# Pairing a strand and laying a helix on a ketoreductase domain

The target was a ketoreductase (KR) domain-containing protein from leotiomyceta; the sequence used may be only one domain of it. Ketoreductase domains typically reduce keto groups using a nicotinamide cofactor. The binder was a 75-residue minibinder. Structures and binding effects alike were computed, never measured, so every outcome below is a prediction, however plausible.

Target sequence: MPQTLLNKVAIVSGSCEGIGAAIVRELSSRGAYTIVNYPFPGLKEQAEQLVSSLPTPSLAVEADMSRIEGPKRLVDAAVSQWCRIDIVVNSVGLAVNKPFEEQTLEDWDLLVNVNARGTFLLTQESLKHLTKGAGRIVNIASISARGPPPNQTIYSGTKGMIDSFTKCWSV

Starting binder sequence: MEEYEPFADSGVIYIKIDGNYLHVTGPSVDDDDDDDDDEIIDVVMKVDGDEESIVKKIVDLIEVFIQLAEEKEEQ

This is the structural model for those sequences.
């Protein structure tokens, strides 16, 4: 297998399961070292099992992306371990599926804090250490093939914020 | 005042997964046309809809953007 990402250091948020875990596996298969993010202690064993299965040195890090401290914990772990960051993947995509009239302010806070603010803060903190020139920040969102689902108003709004953030950050 | 250029090299990519398509927004990789009007790539790529296929394409894209940035630095 080609080692096209040999010695690159990658942080992947929300990566102990789902598409984030698959991205970690693929990055590691190409030679990258990875930070695997899990949000709370109940997922520690799952995250460590993923790390132990990877062909490259990697590290499972507890960071709750709904809290302002979470993003920095991921960055600090990568810097402490490898002294560099080359790739940051914002792959957290928490969704709430309920009729619009049942979506709550608690849902709003959770989704905005995880999806939008978490992406913003992880990007902002990572820039302090991102490899100059070649370092890449990647925002990932899943959208419906048929447009925004009616039961995902808040989630769809957070994807709109990330879209705008990316455009501001690309110019 | 401090000068601060957090995105001097425009290293941010947005990948939206839409069934069998990836919508990719990112910095222009073709700089023949030095367009000051915020030249941004906004392309749609067809993929197989399975997770493995999507993930491989995502990581391929990350590699391409890194490689192109490294080539620009070496010129």
């Amino acid at each position: 297998m080609p080692q096209t990402l040999l010695n690159k250091v990658a942080i992947v948020s929300g990566s102990c399961e789902g598409i984030g875990a698959a991205i970690v596996r693929e990055l590691s298969s190409r030679g990258a070292y990875t930070i695997v993010n899990y949000p709370f202690p109940g997922l520690k064993e799952q995250a460590e099992q993923l790390v132990s299965s990877l062909p490259t040195p990697s590290l499972a890090v507890e960071a709750d992306m709904s809290r302002i401290e979470g993003p920095k914990r991921l960055v600090d772990a990568a810097v402490s371990q490898w002294c560099r960051i080359d790739i940051v993947v914002n792959s957290v995509g928490l969704a709430v599926n309920k009729p619009f009239e049942e979506q709550t302010l608690e849902d709003w806070d959770l989704l905005v804090n995880v999806n939008a603010r978490g992406t913003f803060l992880l990007t902002q903190e990572s820039l302090k250490h991102l490899t100059k020139g070649a370092g890449r920040i990647v925002n990932i969102a899943s959208i419906s093939a048929r447009g925004p689902p009616p039961n995902q108003t808040i989630y769809s709004g957070t994807k709109g914020m990330i879209d705008s953030f990316t455009k501001c950050w690309s110019v | 005042m401090e000068e601060y250029e957090p995105f001097a090299d425009s290293g941010v990519i947005y990948i939206k997964i839409d069934g069998n398509y990836l919508h990719v927004t990112g910095p222009s990789v073709d700089d023949d046309d030095d367009d000051d009007d915020d030249e941004i790539i906004d392309v749609v790529m067809k993929v197989d809809g399975d997770e493995e296929s999507i993930v491989k394409k995502i990581v391929d894209l990350i590699e391409v953007f890194i490689q192109l940035a490294e080539e620009k630095e070496e010129q």

The site centred on a target strand, Arg136 to Ile143. The binder's first strand, residues 12 to 18, ran along it through backbone hydrogen bonds. The binder's long helix crossed a target helix containing Ile19, Ala22, Ile23, Glu26, Leu27 and Arg30. A second target helix, ending near Trp169 and Ser170, flanked the binder strand. The site was therefore mixed: greasy patches bordered by charged residues.

Each variant below was compared with the working design, meaning the best design up to that point.

## 1. Positions 11 and 14

The first variant combined two replacements, glycine 11 to arginine and tyrosine 14 to glutamine. The modelled interface improved, and both were carried forward. Position 11 sat in the loop before the binder's first strand. Arginine kept glycine's backbone pairing with target Ile137, touched Leu130 and Gly135, and hydrogen-bonded through its side chain to the backbone of Thr131. On the strand, Tyr14 had covered Asn139, Ala141, Ile162, Asp163 and Thr166 and bonded to Lys159; Gln14 kept only Thr166 and gained a hydrogen bond to Asp163. Arginine's long, polar side chain may have outweighed the lost aromatic contact, but the two effects were not separated.

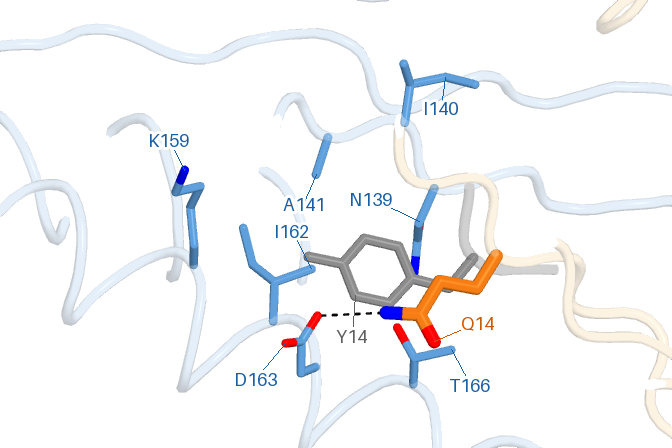
Glutamine 14 (orange) replacing tyrosine (gray), with target residues including Asn139, Lys159, Asp163 and Thr166 in blue. Here and below, any dashes link polar atoms that lie close in one sampled model; only those that persist from model to model count as bonds in the text.

## 2. Positions 59 and 66

This variant carried valine 59 to lysine and isoleucine 66 to phenylalanine, both on the binder's helix. It was predicted to bind far more weakly, and the working design stood. Val59 had rested on the target's Glu26, Leu27 and Arg30; Lys59 kept only Glu26. Phe66 held Ile87 and Arg136 and added Val138, yet the whole pose shifted and Arg11 lost Leu130 and Gly135. Lysine's positive charge near Arg30 is a likely contributor, though phenylalanine cannot be cleared.

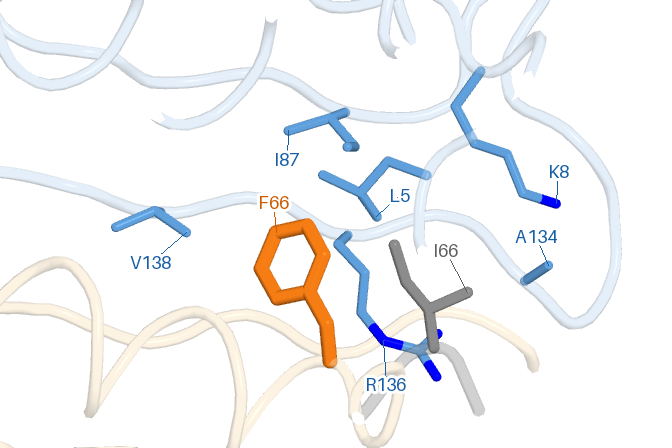
Isoleucine 66 to phenylalanine, beside target residues including Ile87, Arg136 and Val138.

## 3. Positions 12, 13 and 69

Three replacements came together: valine 12 to leucine, isoleucine 13 to glycine and alanine 69 to glutamine. The modelled interface deteriorated severely, so none was kept. On the strand, Leu12 settled against Ile137 and Trp169, where valine had made only light contact. Gly13 preserved the backbone pairing with Ile137 and Asn139 but gave up its contact with Arg136. On the helix, residue 69 moved from Ala134 to Gly133. Glycine's missing side chain may have been costly, but the three effects remained entangled.

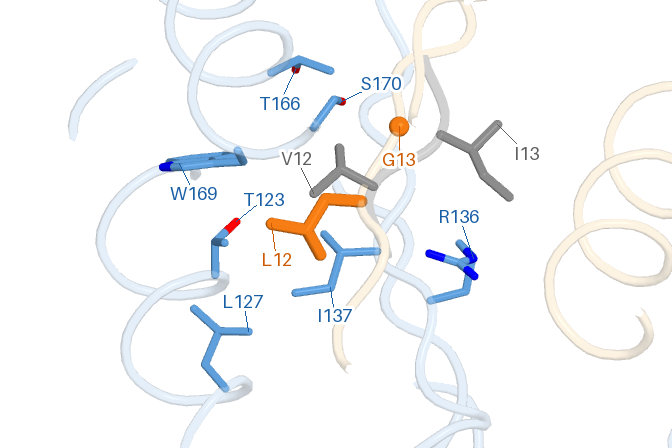
Valine 12 to leucine and isoleucine 13 to glycine, near target residues including Arg136, Ile137 and Trp169.

## 4. Positions 11, 16 and 63

Here arginine 11 became lysine, lysine 16 became aspartate and glutamate 63 became aspartate. Predicted binding was essentially unchanged, and the working design was retained. In the loop, Lys11 kept the backbone pairing with Ile137 but lost Leu130, Gly135 and Thr131. On the strand, Asp16 exchanged a salt bridge with the target's Asp163 for one with Lys159, while sitting close to the like-charged Asp163. On the helix, Asp63 still bonded to Thr4, touched Leu5 and bridged Arg30. One salt bridge replacing another fits the even result.

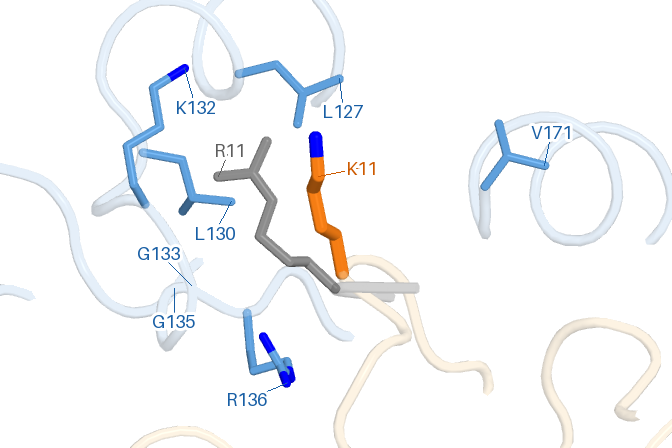
Arginine 11 to lysine, with target residues including Leu130, Gly135 and Arg136.

## 5. Positions 12 and 27

Valine 12 to tryptophan and proline 27 to glutamine were tried as a pair. The modelled interface held level, with no gain to carry forward. Trp12, on the first strand, lay against Thr166 and Ser170. Gln27, on the second strand, reached Ser170, where proline had made no lasting contact. Meanwhile Ser10 lost Ser170, Arg11 lost Gly135 and Gln14 lost Thr166. The larger side chains may simply have exchanged some contacts for others.

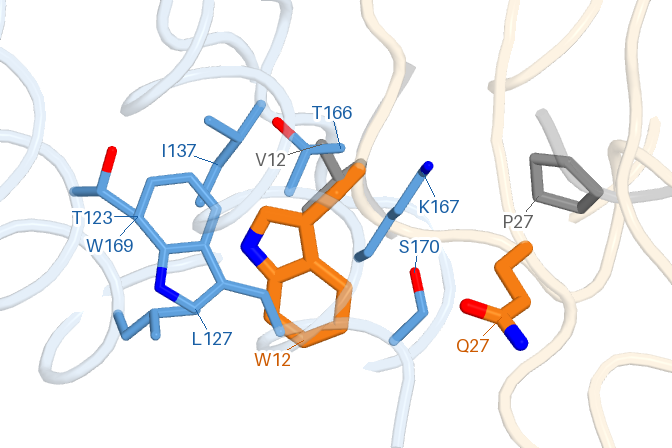
Valine 12 to tryptophan and proline 27 to glutamine, around target residues including Thr166, Trp169 and Ser170.

## 6. Positions 11 and 60

The next variant joined arginine 11 to lysine with aspartate 60 to alanine. It was predicted to bind about as tightly as the working design, which stayed in place. Lys11 kept Leu130 and the backbone pairing with Ile137 but lost Gly135 and the bond to Thr131. On the helix, uncharged Ala60 could not maintain Asp60's salt bridge with the target's Arg30. Glu63 also bridged Arg30 in the working design, which may explain why the loss mattered little.

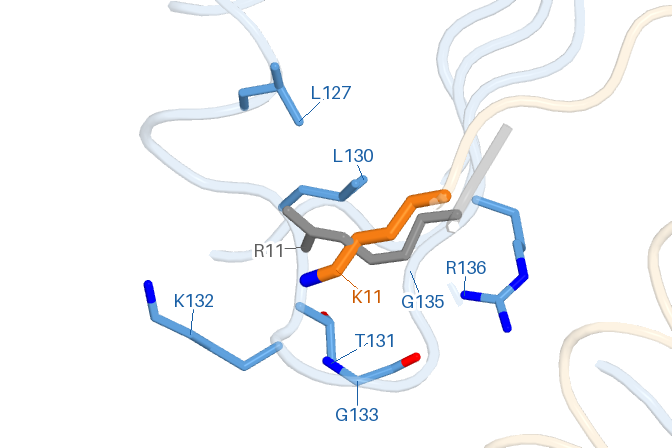
Arginine 11 to lysine, with target residues including Leu130, Thr131 and Gly135.

## 7. Positions 6, 12 and 59

Proline 6 to asparagine, valine 12 to alanine and valine 59 to serine made up this variant. Predicted binding weakened, and the replacements were dropped. In the loop, Asn6 lost proline's contact with Lys167. Ala12 touched Trp169 and formed a backbone hydrogen bond to Ser170. On the helix, Ser59 held on to Arg30 but gave up Glu26 and Leu27. Serine is smaller and more polar than valine, a plausible handicap beside Leu27, although the other two replacements may have contributed.

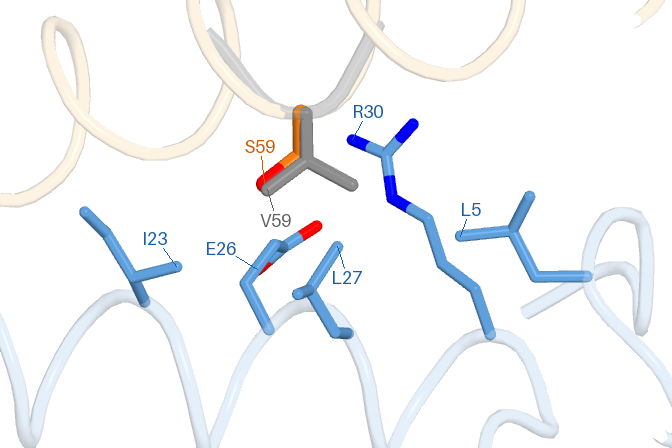
Valine 59 to serine, facing target residues including Glu26, Leu27 and Arg30.

## 8. Positions 23 and 51

This variant paired histidine 23 to isoleucine with glutamate 51 to aspartate. The modelled interface stayed much the same, so the working design did too. His23, on the second strand, had only grazed Ile143, and Ile23 found no lasting partner. Near the start of the helix, Asp51 lost glutamate's contact with Ala22, as might be expected of a shorter side chain. Neither position appeared to carry much of the interface.

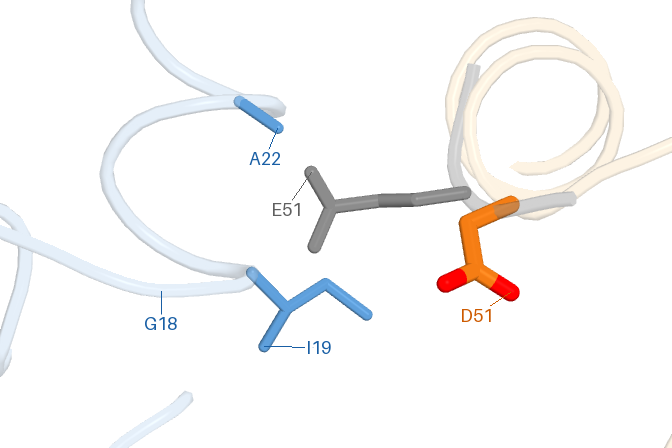
Glutamate 51 to aspartate, near the target's Gly18, Ile19 and Ala22.

## 9. Positions 8, 10 and 12

Alanine 8 to tyrosine, serine 10 to glutamine and valine 12 to tyrosine were introduced together. They brought no real change in predicted binding and were not adopted. In the loop, Tyr8 gained backbone pairing with Ser170, while residue 10 exchanged its contact with Ser170 for a backbone hydrogen bond to Arg136. Tyr12 spread over Leu127, Ile137 and Trp169, a greasy surface that an aromatic ring can suit. Arg11's lost contact with Gly135 may have offset part of this.

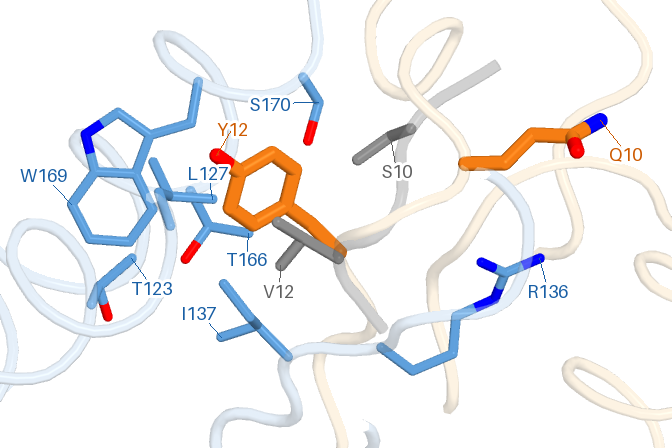
Serine 10 to glutamine and valine 12 to tyrosine, with target residues including Leu127, Arg136 and Trp169.

## 10. Positions 58, 65 and 70

Three helix replacements followed: isoleucine 58 to glutamine, phenylalanine 65 to valine and glutamate 70 to serine. The variant was predicted to bind far more weakly and was set aside. Its placement on the target was too uncertain for new contacts to be read. Previously, Ile58 had rested on Ile140, Phe65 had touched and backbone-bonded to Arg136, and Glu70 had bridged Lys8 beside Ala134. Polar glutamine facing Ile140 and the lost charge at 70 are both plausible causes, not separable here.

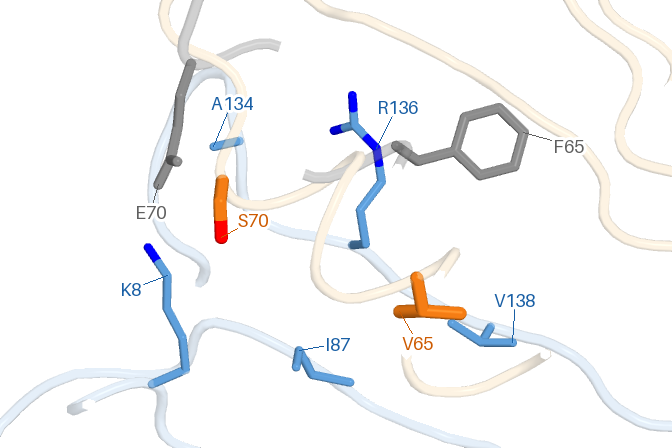
Phenylalanine 65 to valine and glutamate 70 to serine, laid onto the earlier design's pose near target residues including Lys8, Ala134 and Arg136.

## 11. Positions 17 and 65

Isoleucine 17 to leucine was combined with phenylalanine 65 to arginine. The modelled interface deteriorated, leaving the working design untouched. On the strand, Leu17 kept its backbone pairing with Ala141 and Ile143 and added contacts with Ile19 and Ile140. On the helix, Arg65 kept phenylalanine's contact with Arg136 and the backbone hydrogen bond there. Two positive side chains side by side may repel, which could outweigh the additions at 17.

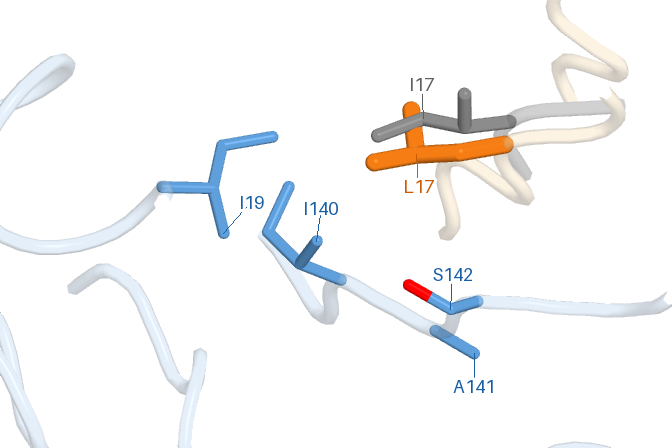
Isoleucine 17 to leucine, with the target's Ile19, Ile140, Ala141 and Ser142.

## 12. Positions 7 and 66

Phenylalanine 7 to methionine and isoleucine 66 to valine came next. Weaker binding was predicted, and neither replacement was kept. In the loop, Phe7 had covered Thr166, Lys167 and Ser170 and formed a backbone hydrogen bond to Ser170; Met7 lost all of this. On the helix, Val66 kept Arg136 but no longer reached Ile87. Both changes removed contact, and valine's smaller size probably explains the second.

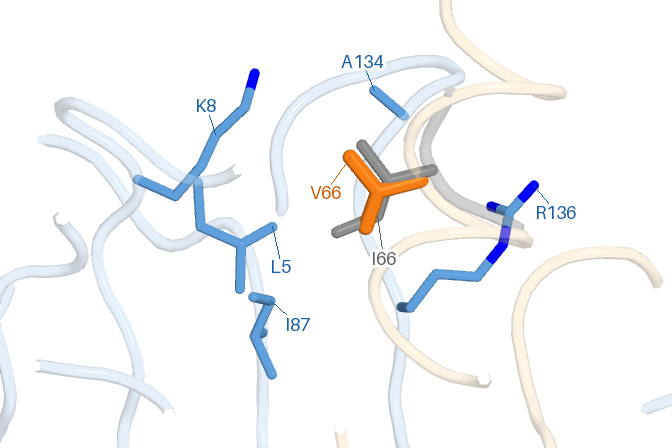
Isoleucine 66 to valine, beside target residues including Ile87, Ala134 and Arg136.

## 13. Positions 16 and 65

This variant held lysine 16 to aspartate and phenylalanine 65 to leucine. It was predicted to bind more tightly and became the working design. Asp16 stayed against Ile143 and bridged Lys159 instead of Asp163, which remained an uncomfortable like-charged neighbour. Leu65 kept both the contact and the backbone hydrogen bond with Arg136. Ala8 and Ser10 gained backbone hydrogen bonds to Arg136, while Arg11 lost Leu130 and Gly135. Asp16 had brought no gain in its earlier combination, and the contacts do not settle which replacement helped.

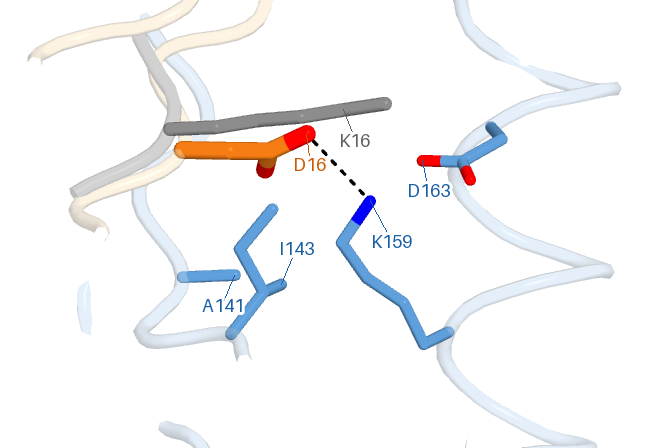
Lysine 16 to aspartate, among the target's Ala141, Ile143, Lys159 and Asp163.

## 14. Positions 59 and 73

Valine 59 to alanine and glutamate 73 to tyrosine, both on the helix, were tested against the new working design. The modelled interface deteriorated, and both were discarded. Ala59 still touched Glu26 and Arg30 but lost Leu27. Tyr73 rested on Gly133, where glutamate had made only passing contact. Alanine's smaller greasy surface may account for some of the loss; tyrosine's share is unknown.

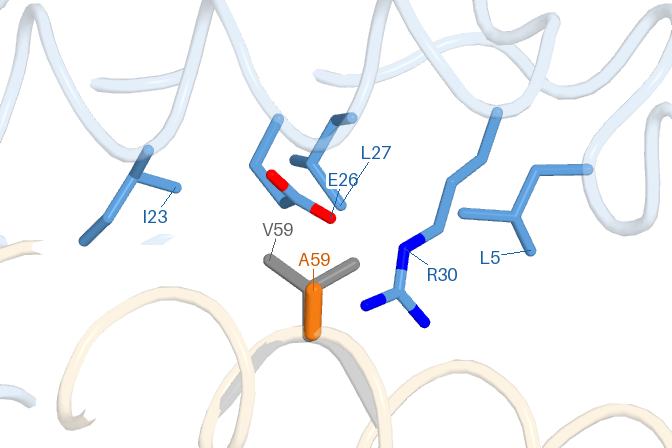
Valine 59 to alanine, facing target residues including Glu26, Leu27 and Arg30.

## 15. Positions 12 and 73

Valine 12 to isoleucine accompanied glutamate 73 to leucine. Predicted binding barely moved, and the working design remained. On the strand, Ile12 kept valine's contacts with Ile137 and Trp169 but not Ser170. Near the helix's end, Leu73 settled on Gly133. Valine and isoleucine are similarly greasy, which is consistent with the flat result.

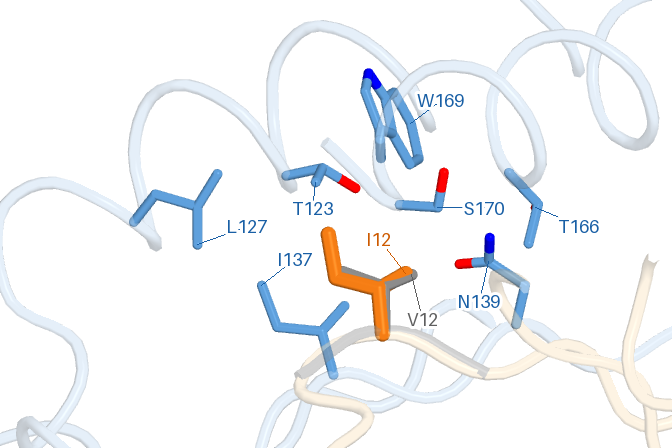
Valine 12 to isoleucine, with target residues including Ile137, Trp169 and Ser170.

## 16. Positions 27, 56 and 64

Proline 27 to alanine, lysine 56 to arginine and valine 64 to histidine formed this variant. The modelled interface improved, and all three were carried forward. On the second strand, Ala27 kept Val171 and gained a backbone hydrogen bond to Ser170; proline's ring limits such bonding. On the helix, Arg56 made the same light contact with Glu26 and Arg30 as lysine, and residue 64 had no lasting target contact before or after. Arg11 also gained Leu127, a side-chain bond to Trp169's backbone and backbone pairing with Ser170. Position 27 offers the clearest contact-based explanation, not proof.

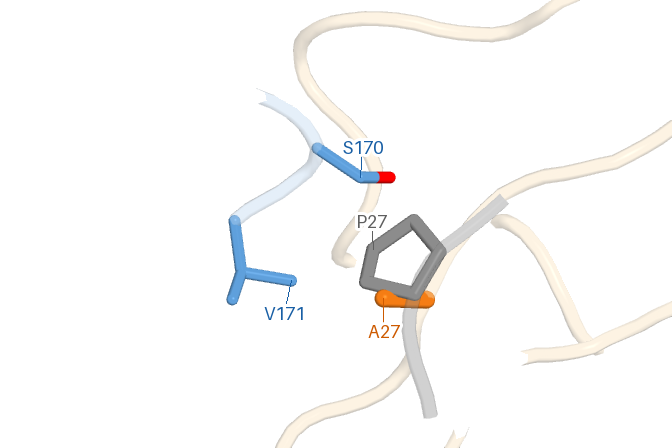
Proline 27 to alanine, beside the target's Ser170 and Val171.

## 17. Positions 63 and 66

Glutamate 63 to aspartate joined isoleucine 66 to asparagine on the helix. The variant was predicted to bind more weakly, so the working design stood. Asp63 kept its hydrogen bond to Thr4, its contact with Leu5 and its salt bridge with Arg30. Asn66 lost Ile87 and Ala134, touching Leu5 and hydrogen-bonding to Lys8 instead. A polar side chain is a poor substitute for isoleucine beside Ile87, which may explain part of the decline.

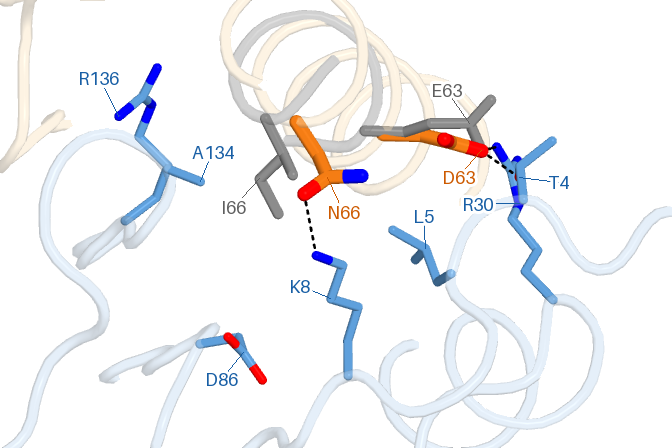
Glutamate 63 to aspartate and isoleucine 66 to asparagine, near target residues including Thr4, Lys8, Arg30 and Ala134.

## 18. Positions 14, 26 and 70

Glutamine 14 to threonine, glycine 26 to threonine and glutamate 70 to tyrosine were combined. Predicted binding weakened, and none was retained. On the first strand, Thr14 still touched and hydrogen-bonded to Asn139 and Thr166. Thr26, on the second strand, made only light contacts. On the helix, Tyr70 rested on Ala134 but lost glutamate's salt bridge with Lys8. An uncharged side chain cannot replace that bridge, a plausible but unisolated cause.

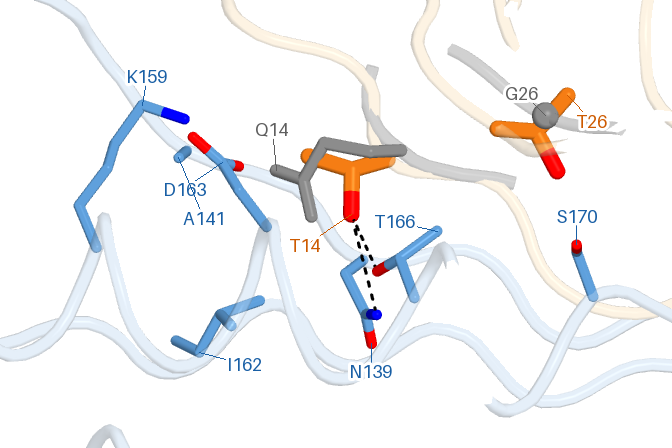
Glutamine 14 to threonine and glycine 26 to threonine, around target residues including Asn139, Thr166 and Ser170.

## The final design

The best design overall was the variant with alanine 27, arginine 56 and histidine 64, which also carried arginine 11, glutamine 14, aspartate 16 and leucine 65. It was predicted to bind far more tightly than the starting design.

Final binder sequence: MEEYEPFADSRVIQIDIDGNYLHVTGASVDDDDDDDDDEIIDVVMKVDGDEESIVRKIVDLIEHLIQLAEEKEEQ

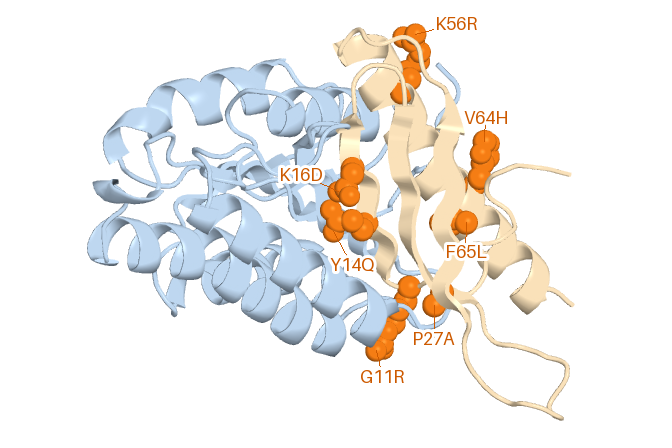
The whole final complex, with the target in pale blue, the binder in pale orange and the side chains that differ from the start as orange spheres.

## What this target wants from a binder

The predictions favored a strand paired with the target's Ile137 to Ile143, supported by a helix with a greasy face. On that helix, position 59 favored valine: lysine, serine and alanine all appeared in weaker variants. Position 66 similarly favored isoleucine over phenylalanine, valine or asparagine. Each came with partners, so these are strong hints rather than isolated effects.

Charge mattered at the edges. An acid at 70 suited Lys8, and one at 63 suited Arg30; the bridge from 60 seemed dispensable. Aspartate at 16 could bridge Lys159, though its benefit was not isolated. At 65, leucine appeared in a gain, while valine and arginine appeared in losses.

In the loop, arginine 11 accompanied a gain, and lysine there was roughly neutral in two combinations. Position 12 tolerated tryptophan, tyrosine and isoleucine without clear benefit. Alanine 27 was favored as part of a group.

The predictions advise against placing positive charge beside Arg30 or Arg136, and against polar or undersized side chains where the helix meets Leu27 and Ile87. They also caution that an added contact does not guarantee a better interface: several variants gained one and still fared no better.